Nanobody replacements against an Mth938-like domain

The surface covered by the nanobody combined a helical stretch, neighboring strands and short loops of an Mth938-like domain-containing protein from Hyphomicrobiales. It mixed exposed hydrophobic side chains with acidic and basic ones. All structures and effects on binding described here were a model's predictions, plausible estimates rather than measurements.

Target sequence: MSHRGSILALPSGIRAITLDNITDIDAALIDLALAEPAGLDILIIGSGAQLTPISLTHKNKLKAAGVGCETMATGAAVRTYNLLTDEGRRAGALLIAVA

Starting nanobody sequence: DVQLVESGGGLVQPGGSLRLSCAYSGSIRSFLGMDWYRQAPGKERELVAGIRTRGANYADSTNYADSVKGRFTISRDSAKNTVYLQMNSLKPEDTAVYYCNALAITAEGAGHYWGQGTQVTVSS

Here is the predicted structure of the unmutated complex.
């Protein structure tokens, strides 16, 4: 019920997403983040109430494109994203709502 | 925890050079950037130079205070977890305690961390 709050925040805009779990991330979401016109320095992943790692396939895809990736609990991810955007960084956040 | 250790300060004649180092260590998931600040006695702490990481396929970006452009160069050696400030053509006005400040991501998220400072004295 709480996936209404899951979002993908990118320099180009913020989008609601319908994900309950980090394991449901597909390649299309990663591709969308990597398609940012001005580029993306880092993608912050908020994995829910607790840290749950993303798949190695997704992590390697981000690394190959030169985009940093850090996963943490969603609360910490929101704070980190806000700090990075206040610093003028090209940051994205994929925030899984707390289930 | 994040530790920053500055080194390389000292006494130097006008026109001389020094290289400051700031080594970062601890529970760092990602290093995002570093600024050098300086504070002369009785003055406010001021930004001197900054370096910011970008994605792995991009060169770091740098910025400098107008008072040091052309004389100071900031650089990073990621293999050594160290940021350098090369200071050339030093002037008495550069005398200050120099502090490094890192932006890093830890288990608790992003934060800023300060070193203890290193003294630079430029005098004849």
């Amino acid at each position: 019920m709480s996936h209404r709050g899951s979002i993908l925040a990118l320099p180009s805009g913020i989008r609601a997403i319908t994900l309950d779990n980090i394991t449901d991330i597909d390649a299309a979401l990663i591709d969308l983040a990597l398609a940012e016109p001005a580029g993306l320095d880092i993608l912050i992943i908020g994995s829910g109430a607790q840290l749950t790692p993303i798949s190695l396939t997704h992590k390697n895809k981000l690394k190959a494109a030169g985009v940093g990736c850090e996963t943490m609990a969603t609360g910490a991810a929101v704070r980190t994203y806000n700090l990075l955007t206040d610093e003028g960084r090209r940051a994205g956040a994929l925030l899984i709502a707390v289930a | 925890d994040v530790q920053l250790v500055e080194s390389g300060g000292g006494l130097v004649q006008p026109g001389g050079s020094l290289r400051l180092s700031c080594a970062y260590s601890g529970s760092i998931r990602s290093f995002l950037g570093m600024d050098w600040y300086r504070q002369a006695p009785g003055k406010e702490r001021e930004l001197v130079a900054g370096i910011r990481t970008r994605g792995a396929n991009y060169a770091d970006s740098t910025n400098y205070a107008d008072s040091v452009k052309g004389r100071f160069t900031i650089s990073r050696d990621s293999a050594k977890n160290t940021v350098y400030l090369q200071m050339n053509s030093l002037k008495p006005e550069d005398t200050a305690v120099y502090y490094c400040n890192a932006l890093a991501i830890t288990a608790e998220g992003a934060g800023h961390y300060w070193g203890q400072g290193t003294q630079v004295t430029v005098s004849s």

Numbering runs sequentially along each chain, without an antibody scheme. At the start, the binder's CDR1 loop met target E70, T71 and R89, CDR2 met G66, E87 and R89, and CDR3 met E70, T80, L83 and E87. Each variant was made from, and compared with, the best design so far, called the template. All replacements were in the binder.

The first variant, G55S in CDR2, was predicted to be tolerated, with no real gain. Glycine had only grazed target D41 and G66, whereas serine rested against G66 and hydrogen-bonded to its backbone. An added hydrogen bond did not by itself improve the design, and the template stayed unchanged.

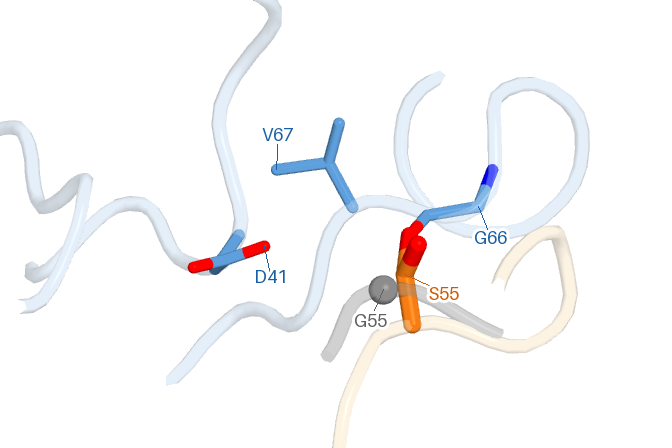
G55S near target D41, G66 and V67, with the old side chain gray, the new one orange and target residues blue. Here and below, any dashes link polar atoms that lie close in one sampled model; the text follows the consensus of the predictions, so the two can differ.

R52Y in CDR2 with L103P in CDR3 was disfavored by the calculation, which could not place the binder reliably. R52 had formed a salt bridge with target E87, and L103 had lain against L83 and E87. Tyrosine lacks the positive charge and proline constrains the backbone, so either could have been responsible.

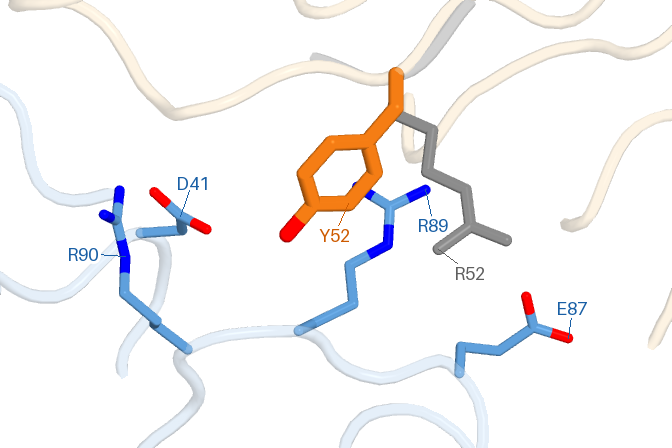
R52Y laid onto the earlier design's pose, with target D41, E87, R89 and R90.

T53V with G55I, both in CDR2, was predicted to be highly advantageous. Position 53 lost its backbone hydrogen bond to target R89, while isoleucine settled against G66, which glycine had scarcely reached. Added hydrophobic contact may have helped, although neither replacement was tested alone. This variant became the template.

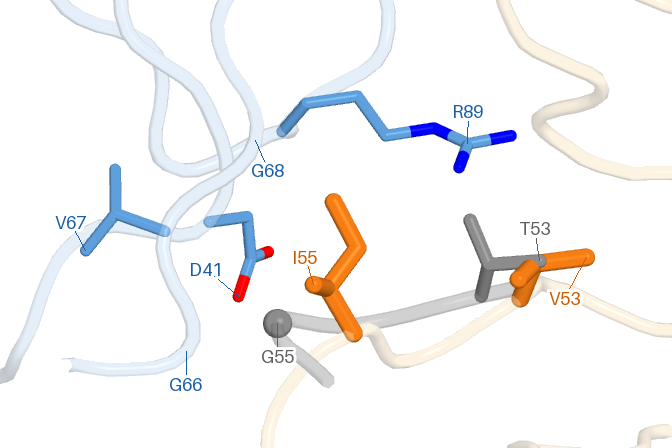
T53V and G55I with target D41, G66, V67, G68 and R89.

Combining R29Y in CDR1 with I55Y made the nanobody less likely to bind, by the model. R29 had leaned on target E70 and hydrogen-bonded to the T71 backbone, but tyrosine only brushed these residues. Y55 lay against D41, V67 and G68 instead of G66. Either the lost arginine contacts or the bulkier ring at 55 might have been costly.

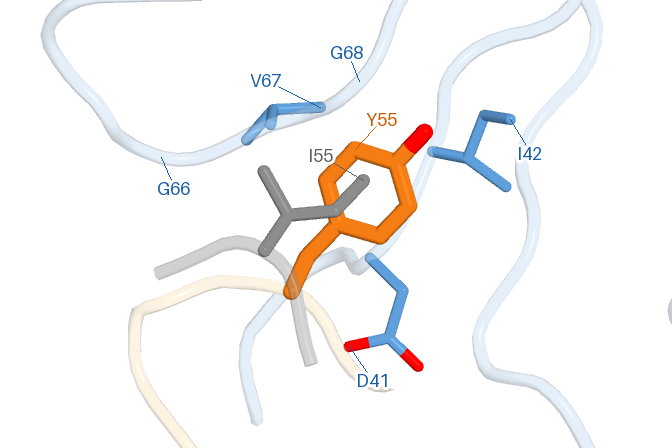
I55Y with target D41, I42, G66, V67 and G68.

A110S in CDR3 was predicted to be harmful. Alanine had nestled against target T80 and L83, with its backbone hydrogen-bonded to T80. Serine still touched and hydrogen-bonded to T80 but lost L83, suggesting that a hydroxyl suited this partly hydrophobic spot less well than a plain methyl group.

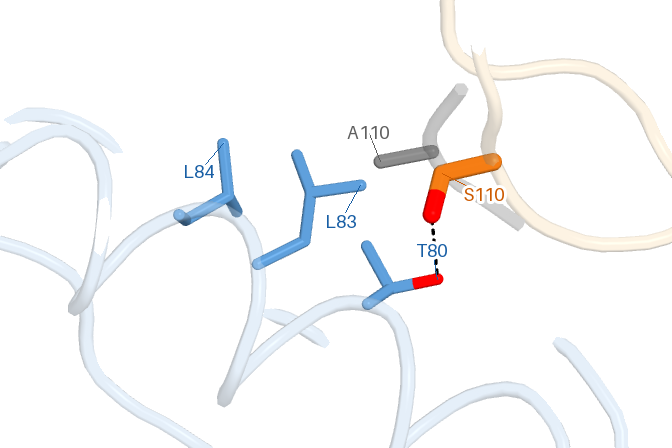
A110S with target T80, L83 and L84.

R29L with A110L was strongly disfavored by the calculation, and no dependable arrangement of the complex emerged. Leucine at 29 could not supply a side-chain hydrogen bond to target T71, and leucine at 110 may have been too large for the space beside T80 and L83. Their effects could not be separated.

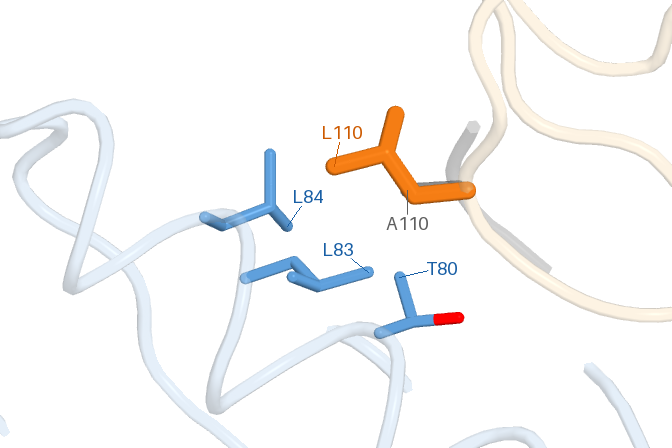
A110L with target T80, L83 and L84.

G109L in CDR3 was predicted to be severely damaging. Glycine had made only slight contact with target M72 and T80, yet with leucine the binder's position became uncertain. There may have been no room for a side chain, or the loop may have needed backbone angles that glycine adopts most easily.

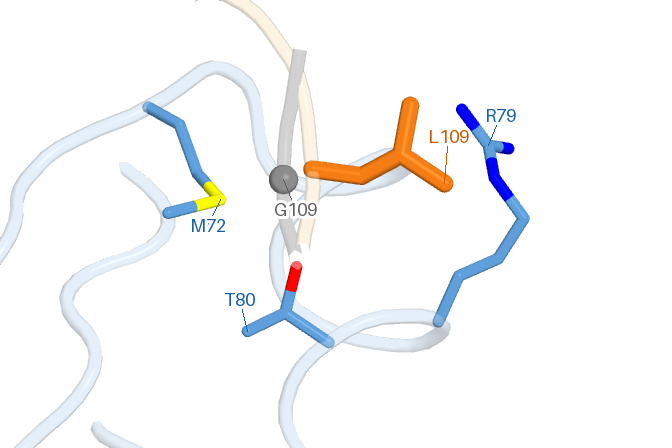
G109L with target M72, R79 and T80.

With L32V in CDR1, the nanobody was far less likely to bind, by the model, and could not be placed with confidence. L32 had touched target L84 while its backbone hydrogen-bonded to R89. Valine is also hydrophobic, but it is shorter and branches nearer the backbone, so shape probably mattered here.

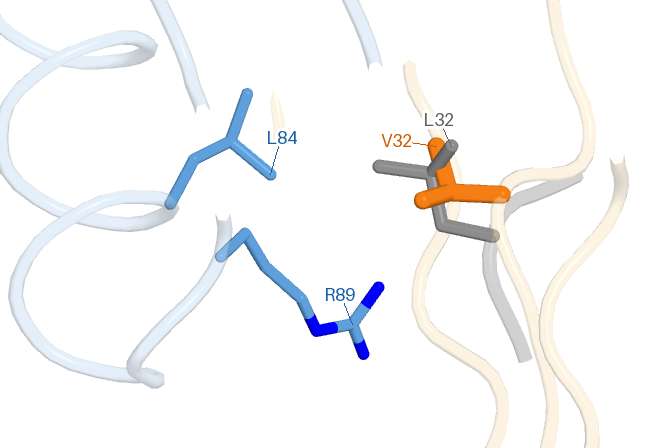
L32V with target L84 and R89.

The pairing of R29G with I105Y in CDR3 was predicted to be very harmful, leaving the binding geometry unresolved. Both original residues had rested on target E70, and R29 had also bonded to the T71 backbone. Glycine removed that side chain altogether, while tyrosine may have crowded the strand.

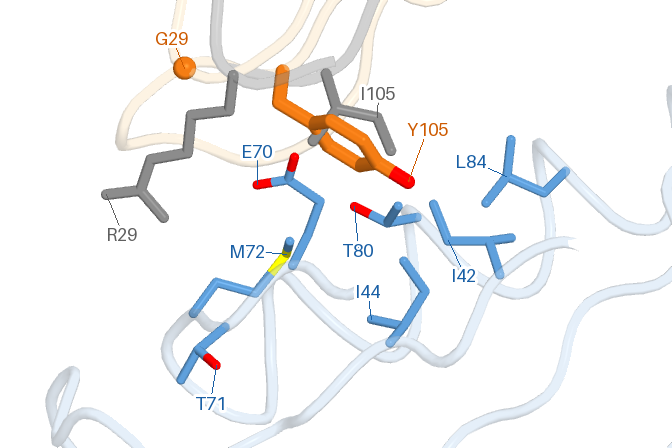
R29G and I105Y with target I42, I44, E70, T71, M72, T80 and L84.

The calculation heavily disfavored S30D with G33A, both in CDR1, and found no trustworthy placement. S30 had hydrogen-bonded to target E70, so aspartate would have brought like charges together. G33 had been in faint contact with R89, and an added methyl there could also have disturbed the fit.

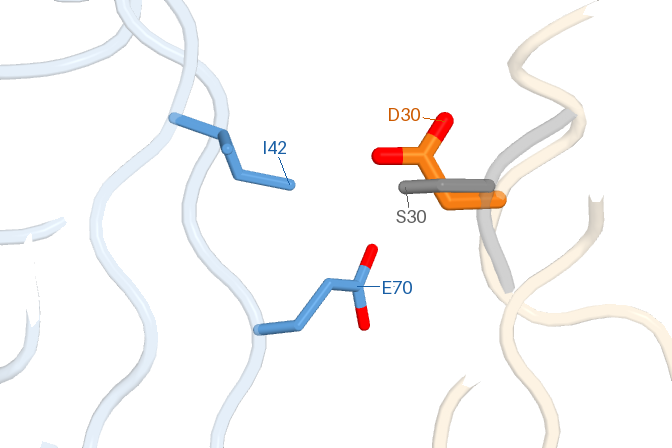
S30D with target I42 and E70.

R54V in CDR2 with H112Y in CDR3 was predicted to be helpful. R54 had hardly reached target D41, and valine made no lasting contact. Tyrosine kept histidine's hydrogen bond to E87 and also lay against L83 and E87, a plausible but unisolated source of the gain. Binder R52 regained its salt bridge to E87 and V53 its backbone bond to R89, but both had also returned in the disfavored A110S variant. The pair was carried into the template.

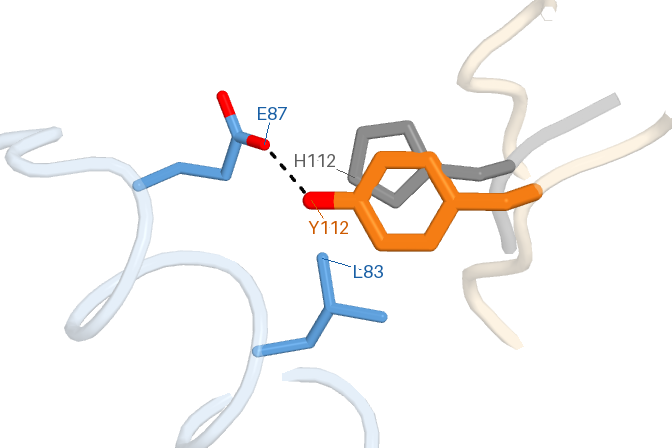
H112Y with target L83 and E87.

G109S was predicted to be highly damaging. Serine only skimmed target A76, R79 and T80, and binder R29 lost its contact with E70. These small shifts hardly explained so large a penalty, but the result, like that for leucine, suggested that the loop depended on glycine here.

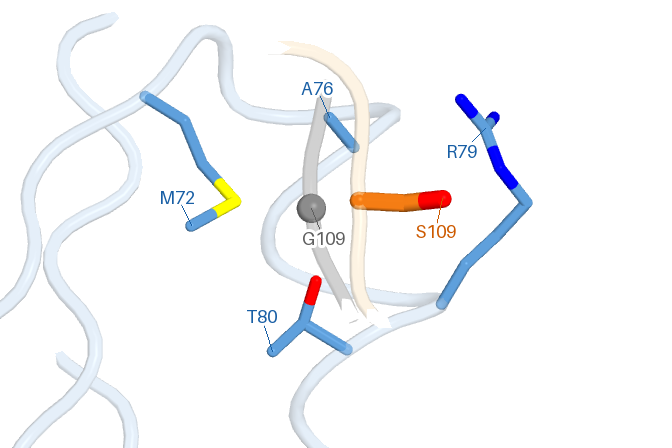
G109S with target M72, A76, R79 and T80.

S30R was favored by the calculation. Serine's hydrogen bond to target E70 gave way to a salt bridge, and the longer side chain lay along I42 and E70, although binder R29 no longer rested on E70. Arginine probably suited this spot because its aliphatic stem could cover the isoleucine while its tip paired with the acid. It joined the template.

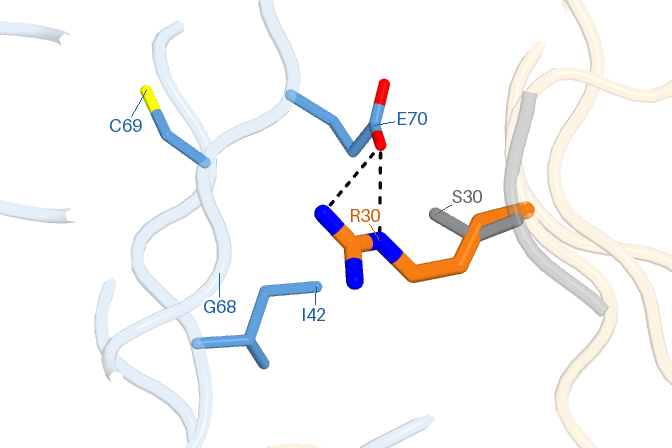
S30R with target I42, G68, C69 and E70.

V53G together with Y112W left the nanobody less likely to bind, by the model. Glycine preserved the backbone hydrogen bond to target R89, but tryptophan lost the bond to E87 and only grazed L83 and E87. The larger ring, lacking tyrosine's hydroxyl, seemed a poorer fit, though a looser CDR2 could have contributed.

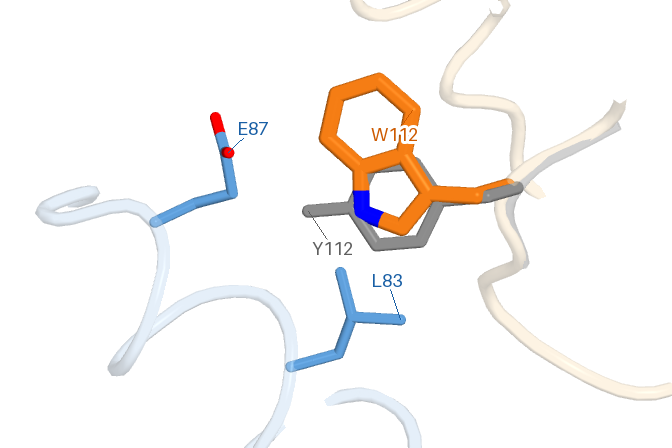
Y112W with target L83 and E87.

R30F with G109L was predicted to be very damaging. Phenylalanine held no steady contact, giving up the salt bridge to target E70 and the contact with I42, while L109 merely brushed A76, R79 and T80. Because G109L had been strongly disfavored alone, the cost of R30F could not be judged.

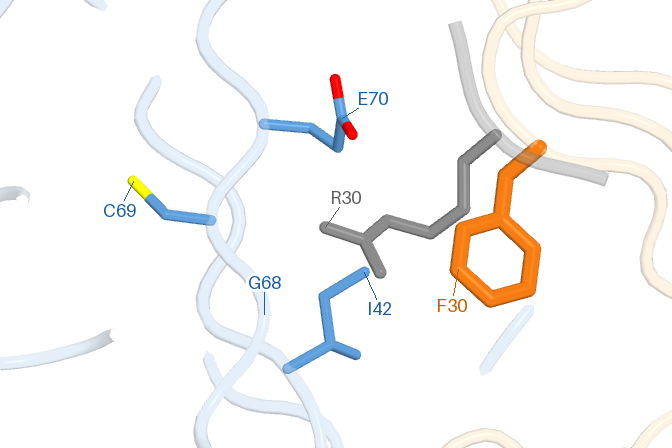
R30F with target I42, G68, C69 and E70.

L32Y with I55D was sharply disfavored by the calculation, which settled on no reliable complex. In the template, L32 had lain against target R89 and I55 against D41 and I42. Tyrosine may have been too bulky, and aspartate would have put a negative charge beside D41 while removing hydrophobic contact.

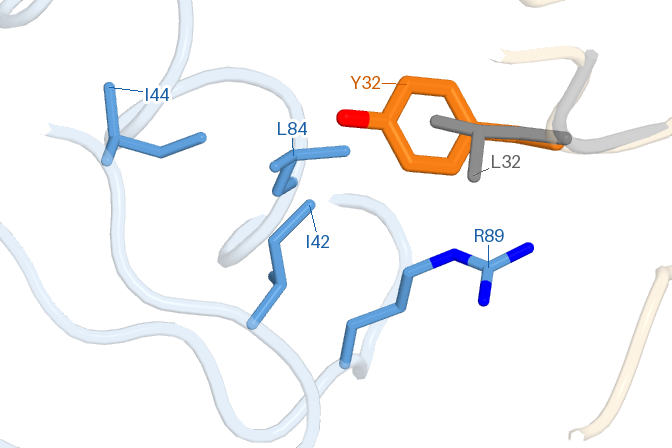
L32Y laid onto the earlier design's pose, with target I42, I44, L84 and R89.

R52N was predicted to be severely harmful. Arginine had formed a salt bridge with target E87 despite the nearby positive charge of R89, whereas the shorter, neutral asparagine only grazed R89. New backbone hydrogen bonds from binder I55 and A56 to D41 did not compensate, suggesting that the charge pair was important.

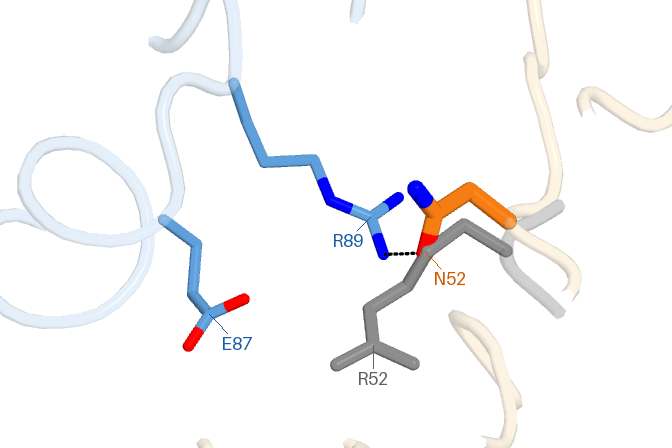
R52N with target E87 and R89.

The best design overall was therefore the template carrying S30R, T53V, R54V, G55I and H112Y. It was far more likely to bind than the starting nanobody, by the model, and its interface was predicted with confidence.

Final nanobody sequence: DVQLVESGGGLVQPGGSLRLSCAYSGSIRRFLGMDWYRQAPGKERELVAGIRVVIANYADSTNYADSVKGRFTISRDSAKNTVYLQMNSLKPEDTAVYYCNALAITAEGAGYYWGQGTQVTVSS

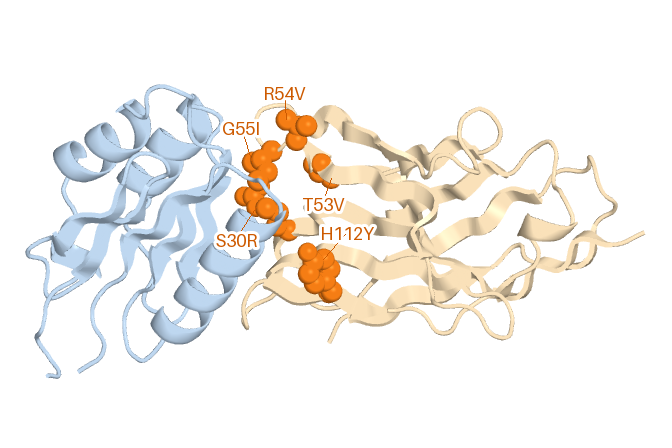
The final complex, with the target pale blue, the binder pale orange and side chains that differ from the start as orange spheres.

Against this target, the predictions favored long, positively charged side chains facing its glutamates, with binder R30 at E70 and R52 at E87. They favored leucine at 32 beside target R89, alanine at 110 against T80 and L83, and glycine at 109. Isoleucine at 55 near target D41 and I42, valines at 53 and 54, and tyrosine at 112 against L83 and E87 were favored too, though each arrived as part of a pair. Binder R29, L103 and I105 also held contacts and seemed worth keeping, but were only replaced alongside other residues.

The clearest things to avoid, by these predictions, were a side chain at 109, a polar group at 110, a shorter branched residue at 32 and loss of the arginine at 52. Acidic residues near target D41 or E70, and greater bulk at binder positions 32, 110 or 112, were disfavored on the weaker evidence of paired replacements.